# Meeting a Strand Edge: A Minibinder on a PqqD-Family Chaperone

Begin with a phenylalanine. It lies on a strand of the target, among backbone groups that can pair with a partner strand, and beside two helices that offer leucines, an aspartate and an arginine. How should a binder treat a greasy ring in such mixed company?

The target is a PqqD-family chaperone for lasso peptide biosynthesis, from Actinomycetes; the sequence may be one domain of it. Proteins of this family typically bind the leader part of a precursor peptide. Everything below, shapes and rankings alike, is computed: each mutant is judged from a predicted structure of the complex and the scores of its interface, and nothing is measured.

Target sequence: MIVRLRSTVTIADTEDGVVLLDRRTGRYFQLNVTGSQILRTLLDGSTIDAAVTALTASHGIGQDRARADVGKLIDRLSRARLVAVS

Starting minibinder, the first parent: MKEVDLRLLFRYLYKKIKKIAKEKGLSFKEAFKEKEKNLKEYIKEYLKKKGLKPLSEEEIKEYIKALKKFFLSGYVGIIEFKPKELKVRALQ

In silico complex, binder last:
Amino acid sequence: MIVRLRSTVTIADTEDGVVLLDRRTGRYFQLNVTGSQILRTLLDGSTIDAAVTALTASHGIGQDRARADVGKLIDRLSRARLVAVS
Amino acid sequence: MKEVDLRLLFRYLYKKIKKIAKEKGLSFKEAFKEKEKNLKEYIKEYLKKKGLKPLSEEEIKEYIKALKKFFLSGYVGIIEFKPKELKVRALQ
């Protein structure tokens, strides 16, 4: 699985986390720190499994919870048409 | 009066709660929960201080609901700020 930003989406870091701007619609999205870390991991080409492993290691949560959170993030971003999943 | 940029309001509230958390030795989430009842007051004070158009009670309620979902609902949070207004022009 490969996750990429759609071409109309601008990404930027803020002190509050990553922001995504869809330049076509003007929709603006703020991610929290954890969501930002996951998104950056996926955009760097890491697998979902690698992102889940990194989240469990850094936050001390169970693998099932981390997998649900990663999957939920990808679903939310895809439904908002911010990312393409292949 | 100018309308508020909800993104700037978000950053103001975030920084305010972050400062409180640091001062009290609390996590951000703990500080947010402690100040949840004060969010309406903070929003109204910000709008007045900046000379911005007041938000309705319903708008404030929905904004706080979104902040609660973003900061409290789990480990991963995402919040959307929509464009201010869409206008439809009638064709002649």

The phenylalanine is the target's Phe29. In the starting model, binder strand residues Ile79 and Phe81 pair through their backbones with the target's Gln30 and Tyr28, while Ile78 and Glu80 lie against Phe29. Helix 1 of the binder reaches Tyr28 and Asp16, and the end of helix 3 covers Gln30, Leu31 and Asn32. Each mutant is compared with the parent, the best design so far.

## Helix 1, the pairing strand and the loop before it

Q: Binder Arg11, on helix 1, packs on the target's Thr14, forms a salt bridge with Asp16 and hydrogen-bonds to Tyr28. What does Arg11→Gln do?

A: It ranks worse, and the parent stays. Gln11 keeps only a slight contact with Tyr28. The likely reason is charge: glutamine is neutral and cannot form a salt bridge with Asp16.

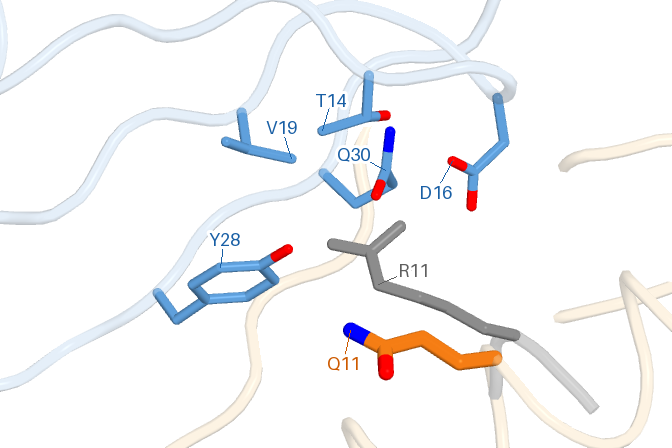
Arg11→Gln in close-up, with the old side chain gray, the new one orange and target residues Thr14, Asp16, Tyr28 and Gln30 among those in blue. The close-ups each come from a single predicted structure, whose polar contacts are dashed; the text goes by what most predictions agree on, which may be fewer bonds.

Q: Binder Ile78, on the strand, packs on the target's Phe29 and Leu31. Does its branching matter, or will Ile78→Leu serve as well?

A: The calculation sees almost no difference, so the parent is kept. Leu78 still covers Phe29 and Leu31 and adds Leu77, while binder Tyr75 gains a contact with the target's His59. Both side chains are greasy and equal in size, which probably explains the tie.

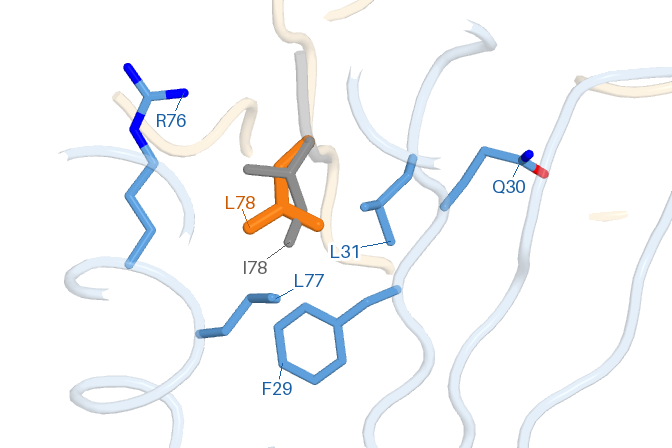
Ile78→Leu in close-up, with target residues Phe29, Leu31 and Leu77 among those drawn.

Q: Binder Val76, in the loop before the strand, packs on the target's Gly35, Asp69 and Leu73: one acid among greasier company. What follows from Val76→Ser?

A: The modelled interface improves, and this mutant becomes the parent. Ser76 still packs on Leu73, and it now hydrogen-bonds to Asp69 through both its side chain and its backbone. Serine is about as compact as valine but polar, so it can probably satisfy the aspartate in a way valine cannot.

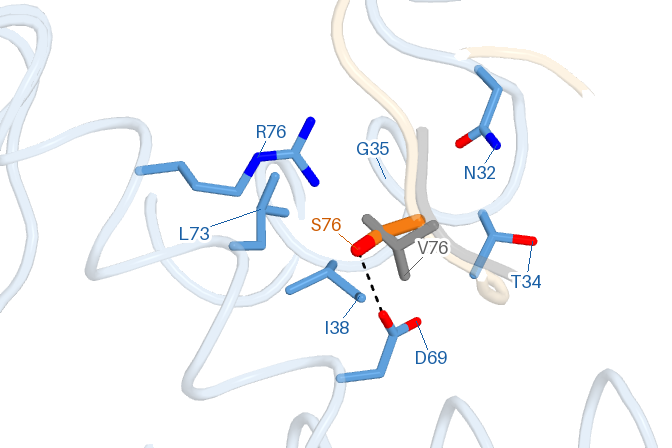
Val76→Ser in close-up, with target residues Gly35, Asp69 and Leu73 among those drawn.

## The strand and its two ends

Q: Three mutations now come together: Tyr75→Leu, Ile79→Lys and Pro83→Asp. In the parent, Tyr75 makes a backbone hydrogen bond to the target's Asn32, packs on Ile61, Arg65 and Asp69, and hydrogen-bonds to Arg65. Ile79 pairs with Gln30 through its backbone and packs on it, and Pro83 packs on Gly26 and Arg27. Can the strand take all three?

A: Predicted affinity is far lower, and the parent stays. The model does not settle on a placement that can be trusted, so there are no new contacts to read. Nor can the loss be assigned to any one of the three mutations.

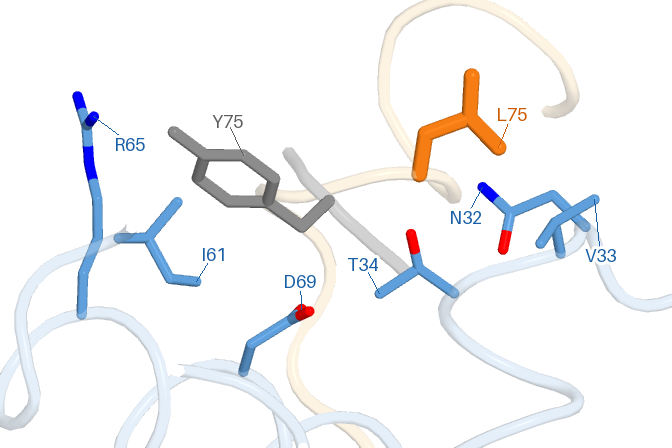
Tyr75→Leu, with the mutant laid onto the parent's pose and target residues Asn32, Ile61, Arg65 and Asp69 among those drawn.

Q: Take Ile79 alone. It pairs with the target's Gln30 through its backbone and packs on it with its side chain. What does the modest mutation Ile79→Leu do?

A: It is strongly favored by the calculation, and Leu79 enters the parent beside Ser76. The backbone pairing with Gln30 remains, though the side chain's own packing is no longer seen. Elsewhere, binder Leu91 now packs on Phe29, while binder Arg89 comes near Arg27, a like charge. These contacts do not fully explain so large a gain.

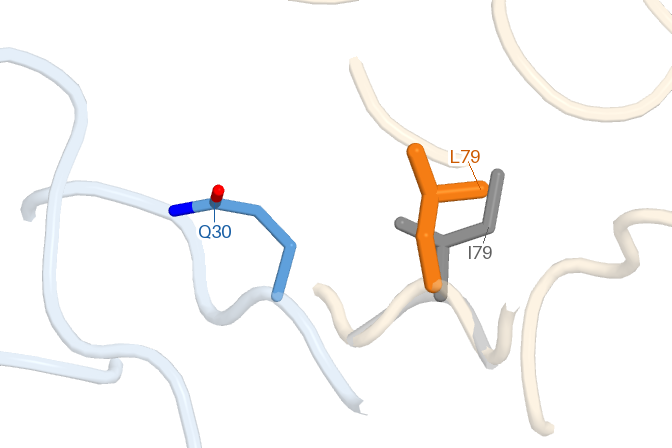
Ile79→Leu in close-up, with target residue Gln30 drawn.

Q: Binder Lys82, just past the strand, has no steady contact with the target, though the target's Arg27 is in the neighborhood. What comes of reversing its charge with Lys82→Asp?

A: The mutant ranks far worse, and the parent stays. Asp82 does form a salt bridge with Arg27 and packs on it, but the whole pose shifts. On helix 1, Arg11 loses its salt bridge with Asp16, Tyr14 its packing there, and Phe10 trades Gln30 for Tyr28. The new charge pair probably does not repay what the shift costs.

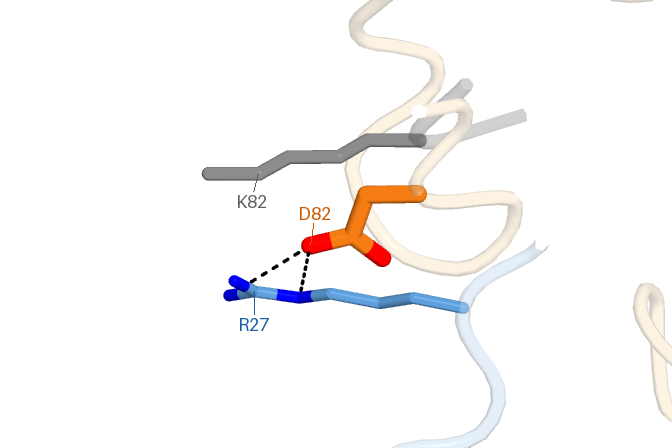
Lys82→Asp in close-up, with target residue Arg27 drawn.

Q: Gln92, the binder's last residue, makes a backbone hydrogen bond to the target's Arg76. Would a negative side chain, Gln92→Glu, help near that arginine?

A: The ranking hardly moves, and the parent is retained. Glu92 makes the same backbone hydrogen bond, and no salt bridge appears. The contact belongs to the backbone, which probably makes the side chain unimportant here.

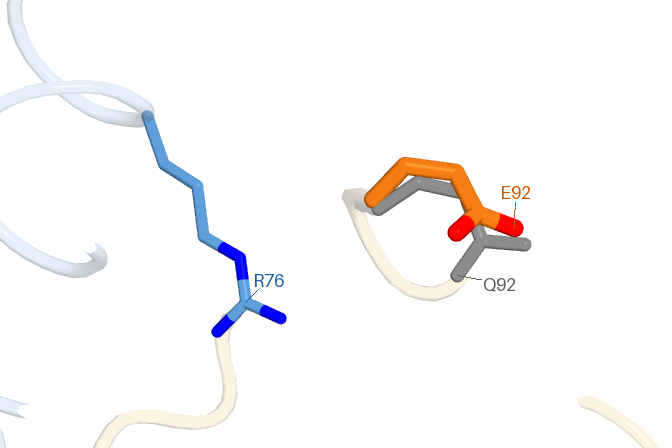
Gln92→Glu in close-up, with target residue Arg76 drawn.

## The end of helix 3, and back to helix 1

Q: Binder Phe70, on helix 3, packs on the target's Gln30, Leu31 and Asn32. Polar groups are close by, so could a long charged side chain replace the ring, as in Phe70→Arg?

A: This is expected to reduce affinity greatly, so Phe70 stays in the parent. The modelled complex has no dependable pose, and therefore no new contacts to describe. Arginine carries a charge where a greasy ring was packed, a plausible reason for the loss.

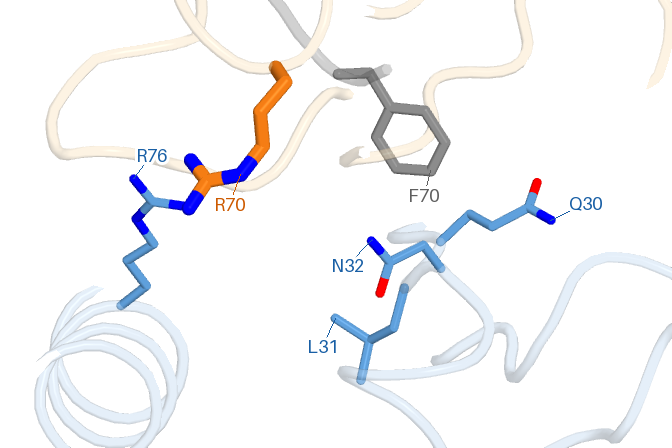
Phe70→Arg in close-up, with target residues Gln30, Leu31 and Asn32 among those drawn.

Q: Now Phe70→Val, Tyr75→Trp and Glu80→Trp together. Phe70 has the packing just described. Tyr75 makes its backbone hydrogen bond to Asn32 and packs on Ile61 and Asp69; Glu80 forms a salt bridge with Arg27 and packs on Phe29. Can added aromatic bulk make up for a smaller residue at 70?

A: The modelled interface deteriorates badly, and the parent is unchanged. Again no reliable placement emerges. The mutant removes a ring at one site and a charge at another while adding bulk at two, so the contacts cannot say which change matters most.

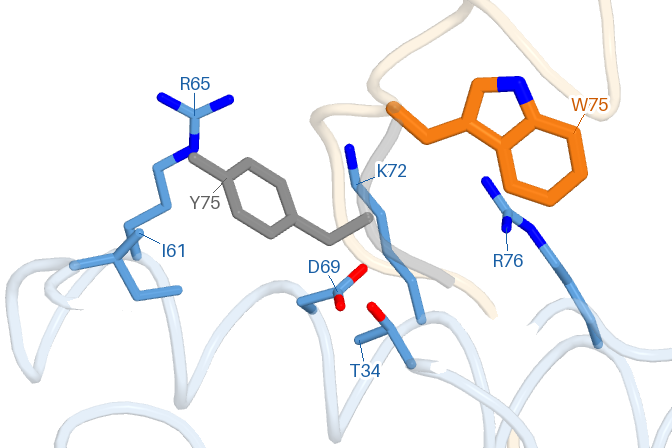
Tyr75→Trp, with the mutant laid onto the parent's pose and target residues Ile61, Arg65 and Asp69 among those drawn.

Q: Arg11→Gln returns, this time with Lys15→Ala and Gln92→Ile. In the current parent Arg11 also hydrogen-bonds to Gln30, beyond its contacts with Thr14, Asp16 and Tyr28. Lys15 only grazes Glu15, and Gln92 holds Arg76 through its backbone. Does the new company change the result?

A: The mutant ranks worse, and the parent stays. Gln11 again has just a faint contact with Tyr28, Ala15 has no steady one, and Ile92 lightly meets Lys72 and Arg76 without the backbone hydrogen bond. Binder Tyr75 gains a hydrogen bond to Arg65. The earlier single mutant suggests that losing Arg11 contributes; the shares of the other two are unknown.

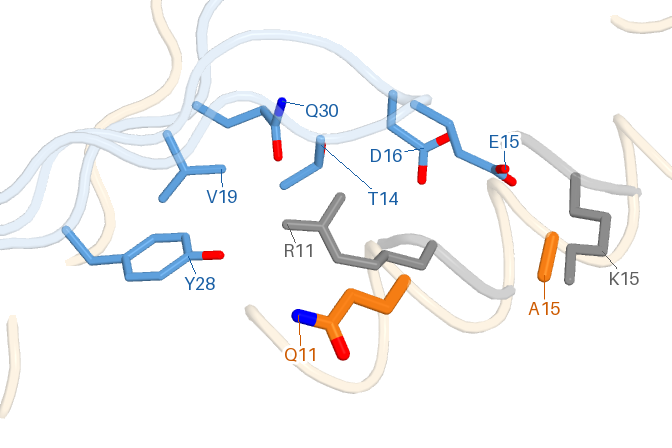
Arg11→Gln and Lys15→Ala in close-up, with target residues Thr14, Glu15, Asp16 and Tyr28 among those drawn.

Q: What if position 11 changes sign altogether, with Arg11→Glu? The parent's arginine has the same four partners as before: Thr14, Asp16, Tyr28 and Gln30.

A: Predicted affinity is much lower, and the parent keeps its arginine. Glu11 finds no steady contact at all. It would bring a negative charge toward the negative Asp16, and repulsion is the likely reason. Near the target's Arg27, binder Lys82 replaces Arg89 as the neighboring like charge.

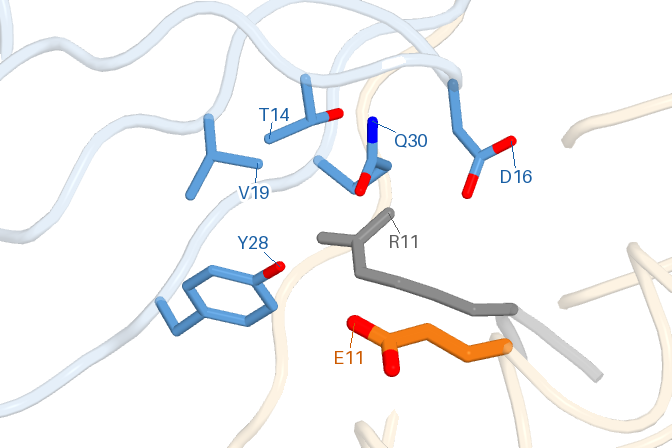
Arg11→Glu in close-up, with target residues Thr14, Asp16, Tyr28 and Gln30 among those drawn.

## The tight turn into the strand

Q: Binder Ser76 now hydrogen-bonds to Asp69 with its side chain, makes backbone hydrogen bonds to Asp69 and Arg76, and packs on Leu73. Could a larger side chain that keeps a hydroxyl, Ser76→Tyr, gain more?

A: It is heavily disfavored by the calculation, and Ser76 remains in the parent. Tyr76 packs on Asp69, Lys72 and Leu73 and hydrogen-bonds to Arg76, but the hydrogen bonds to Asp69 are gone. Binder Phe10 picks up Asp16, while binder Lys18 loses its salt bridge there. Tyrosine is probably too large to keep serine's close fit.

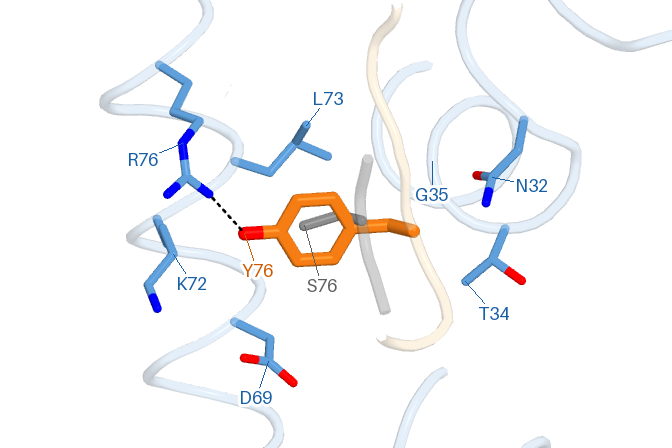
Ser76→Tyr in close-up, with target residues Asp69, Lys72, Leu73 and Arg76 among those drawn.

Q: Next door, binder Gly77 has no side chain and meets the target's Asn32 through backbone hydrogen bonds alone. What happens with Gly77→Arg?

A: The mutant ranks far worse, and the parent holds. The pose shifts, the bonds to Asn32 disappear, and Arg77 has only faint contact with Tyr28 and Gln30. Lys18 loses its salt bridge with Asp16, and Ser76 its backbone hydrogen bond to Arg76. A long side chain where there was none probably prevents the close backbone approach.

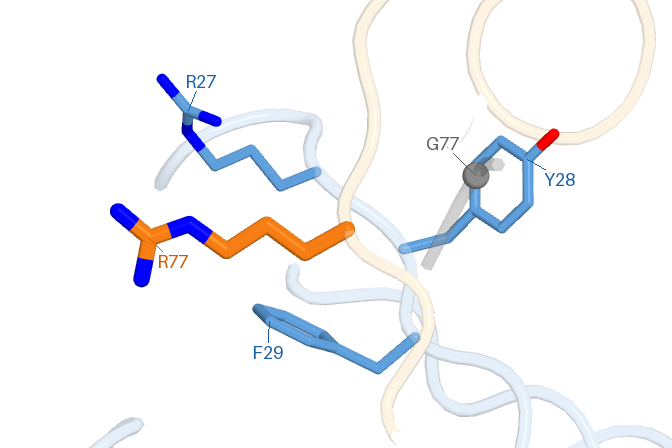
Gly77→Arg, with the old binder laid onto the new pose and target residues Arg27, Tyr28 and Phe29 drawn.

Q: Just before this turn, Phe70 still packs on Gln30, Leu31 and Asn32. Does the other common basic residue, Phe70→Lys, fare differently from arginine?

A: It does not: the modelled interface is far poorer, and the parent stays. Once more the prediction gives no trustworthy pose. Lysine, like arginine, swaps a greasy ring for a charge, and the same explanation probably applies.

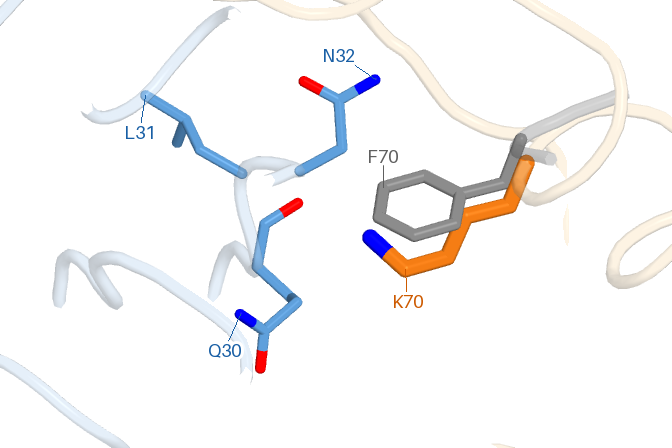
Phe70→Lys, with the mutant laid onto the parent's pose and target residues Gln30, Leu31 and Asn32 drawn.

## Strand, loops and helix 1 once more

Q: Binder Leu79 pairs with Gln30 through its backbone. Since the side chain has no listed contact of its own, is there room for a ring, Leu79→Phe?

A: The calculation counts strongly against it, and Leu79 is kept. Phe79 preserves the backbone pairing, and Tyr75 gains a hydrogen bond to Arg65. But neighboring Ile78 loses its packing on Leu73 and Leu77, and Lys18 its salt bridge with Asp16. The larger ring may be disturbing its surroundings.

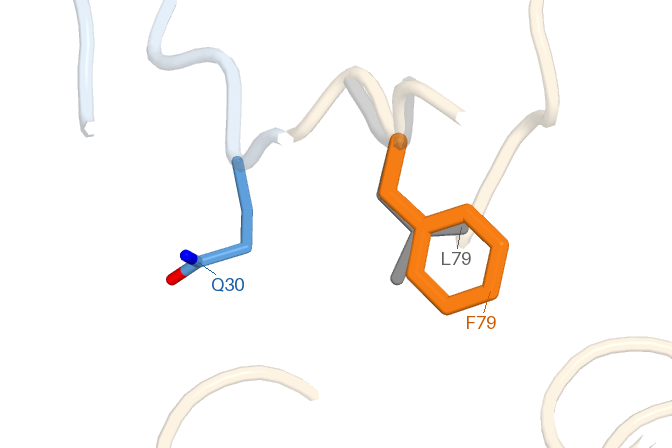
Leu79→Phe in close-up, with target residue Gln30 drawn.

Q: Another trio: Arg11→Lys, Gly74→Trp and Arg89→Phe. Arg11 has its four partners, Gly74 only grazes Asn32, and Arg89 sits near Arg27, a like charge. Do a gentler change at 11, a new ring at 74 and the removal of a like charge add up?

A: Predicted affinity falls sharply, and the parent survives. Lys11 keeps the salt bridge with Asp16 but not the other contacts. Trp74 packs on Ile61 and Arg65 and makes a backbone hydrogen bond to Thr34; Phe89 touches nothing steadily. The pose shifts, costing Lys18 its salt bridge, Ser76 its backbone bond to Arg76 and Leu91 its packing on Phe29. The three effects cannot be separated.

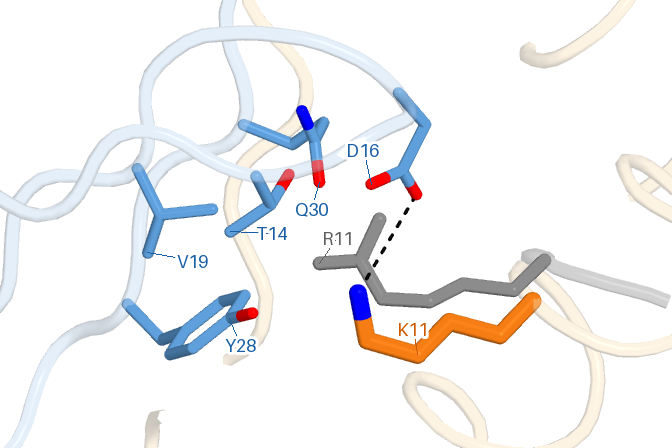
Arg11→Lys in close-up, with target residues Thr14, Asp16, Tyr28 and Gln30 among those drawn.

Q: Binder Tyr75 makes a backbone hydrogen bond to Asn32, and its ring packs on Ile61 and Asp69. Which part counts? Try Tyr75→His.

A: The mutant ranks level with the parent, which stays. His75 keeps the backbone hydrogen bond and loses the packing. Phe10 gains Asp16 as Lys18 gives up its salt bridge there. Tyrosine's larger ring apparently adds little in the model.

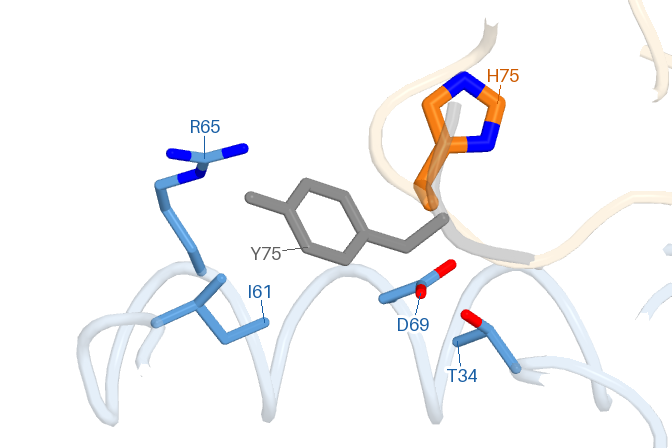
Tyr75→His in close-up, with target residues Ile61, Arg65 and Asp69 among those drawn.

Q: Finally, Tyr14→Asn, Tyr75→Ala and Lys82→Asp together. Tyr14 packs on Asp16, Tyr75 has the contacts just listed, and Lys82 has none that are steady. What do two smaller side chains and a reversed charge do as a set?

A: The set ranks better and becomes the parent. Asn14 still packs on Asp16, Ala75 keeps the backbone hydrogen bond to Asn32, and Asp82 this time makes no steady contact. Phe10 gains Asp16, Lys18 hydrogen-bonds to the backbone of Glu15, and Phe70 adds a backbone hydrogen bond to Asn32. Arg11 loses its salt bridge with Asp16, and Arg89 is no longer close to Arg27. Which mutation helps is not isolated, and Lys82→Asp alone did the opposite in an earlier parent.

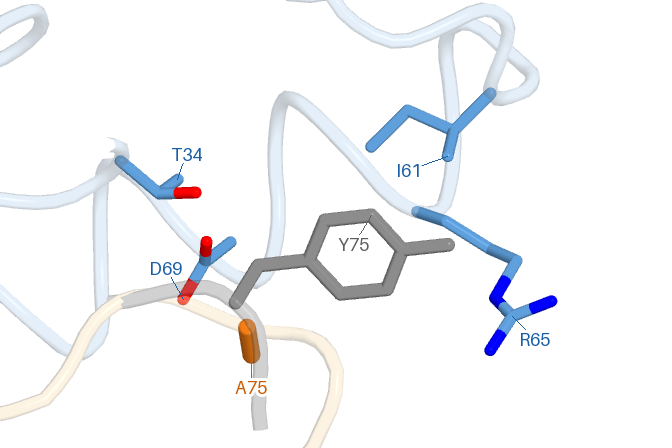
Tyr75→Ala in close-up, with target residues Ile61, Arg65 and Asp69 among those drawn.

This last parent is the best design overall, and it ranks far better than the start. It carries Tyr14→Asn, Tyr75→Ala, Val76→Ser, Ile79→Leu and Lys82→Asp.

Final design: MKEVDLRLLFRYLNKKIKKIAKEKGLSFKEAFKEKEKNLKEYIKEYLKKKGLKPLSEEEIKEYIKALKKFFLSGASGILEFDPKELKVRALQ

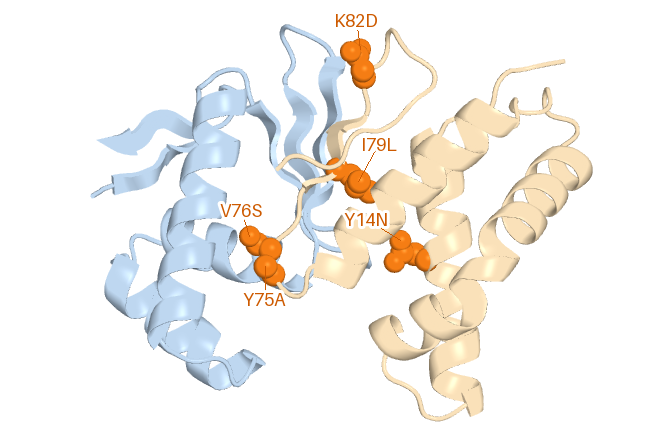
The whole final complex, with the target pale blue, the binder pale orange and the side chains that differ from the start shown as orange spheres.

## What this target wants from a binder

The predictions favor a binder strand that pairs with Tyr28 and Gln30 of the target, entered through a tight turn at Asn32. Binder position 77 should stay glycine, since arginine there costs the backbone bonds. Position 76 wants something small and polar to meet Asp69: serine ranks above both valine and tyrosine. At 79, leucine is preferred to isoleucine, and phenylalanine is strongly disfavored, though the contacts only partly say why. Position 78 needs a greasy side chain against Phe29 and Leu31, and isoleucine and leucine do about equally well.

Position 70 calls for a greasy ring over Gln30, Leu31 and Asn32. Arginine and lysine both rank far worse; valine appears only in a mixed mutant, so its own effect is open. On helix 1, arginine at 11 is the favored choice: glutamine ranks worse and glutamate far worse, while lysine is never tested alone. Positive charge suits the surroundings of Asp16, and Lys18 also serves it in the final model.

Some positions ask for less. At 75, the backbone bond to Asn32 seems to matter more than the side chain, since histidine ties with tyrosine and alanine sits in the final design. At 92, glutamate does as well as glutamine. Position 82 remains uncertain, because aspartate ranks far worse alone and yet belongs to the best set. The predictions advise against charge in place of the ring at 70, bulk at 76 and 77, and negative charge at 11. Whether this design binds in reality remains unknown.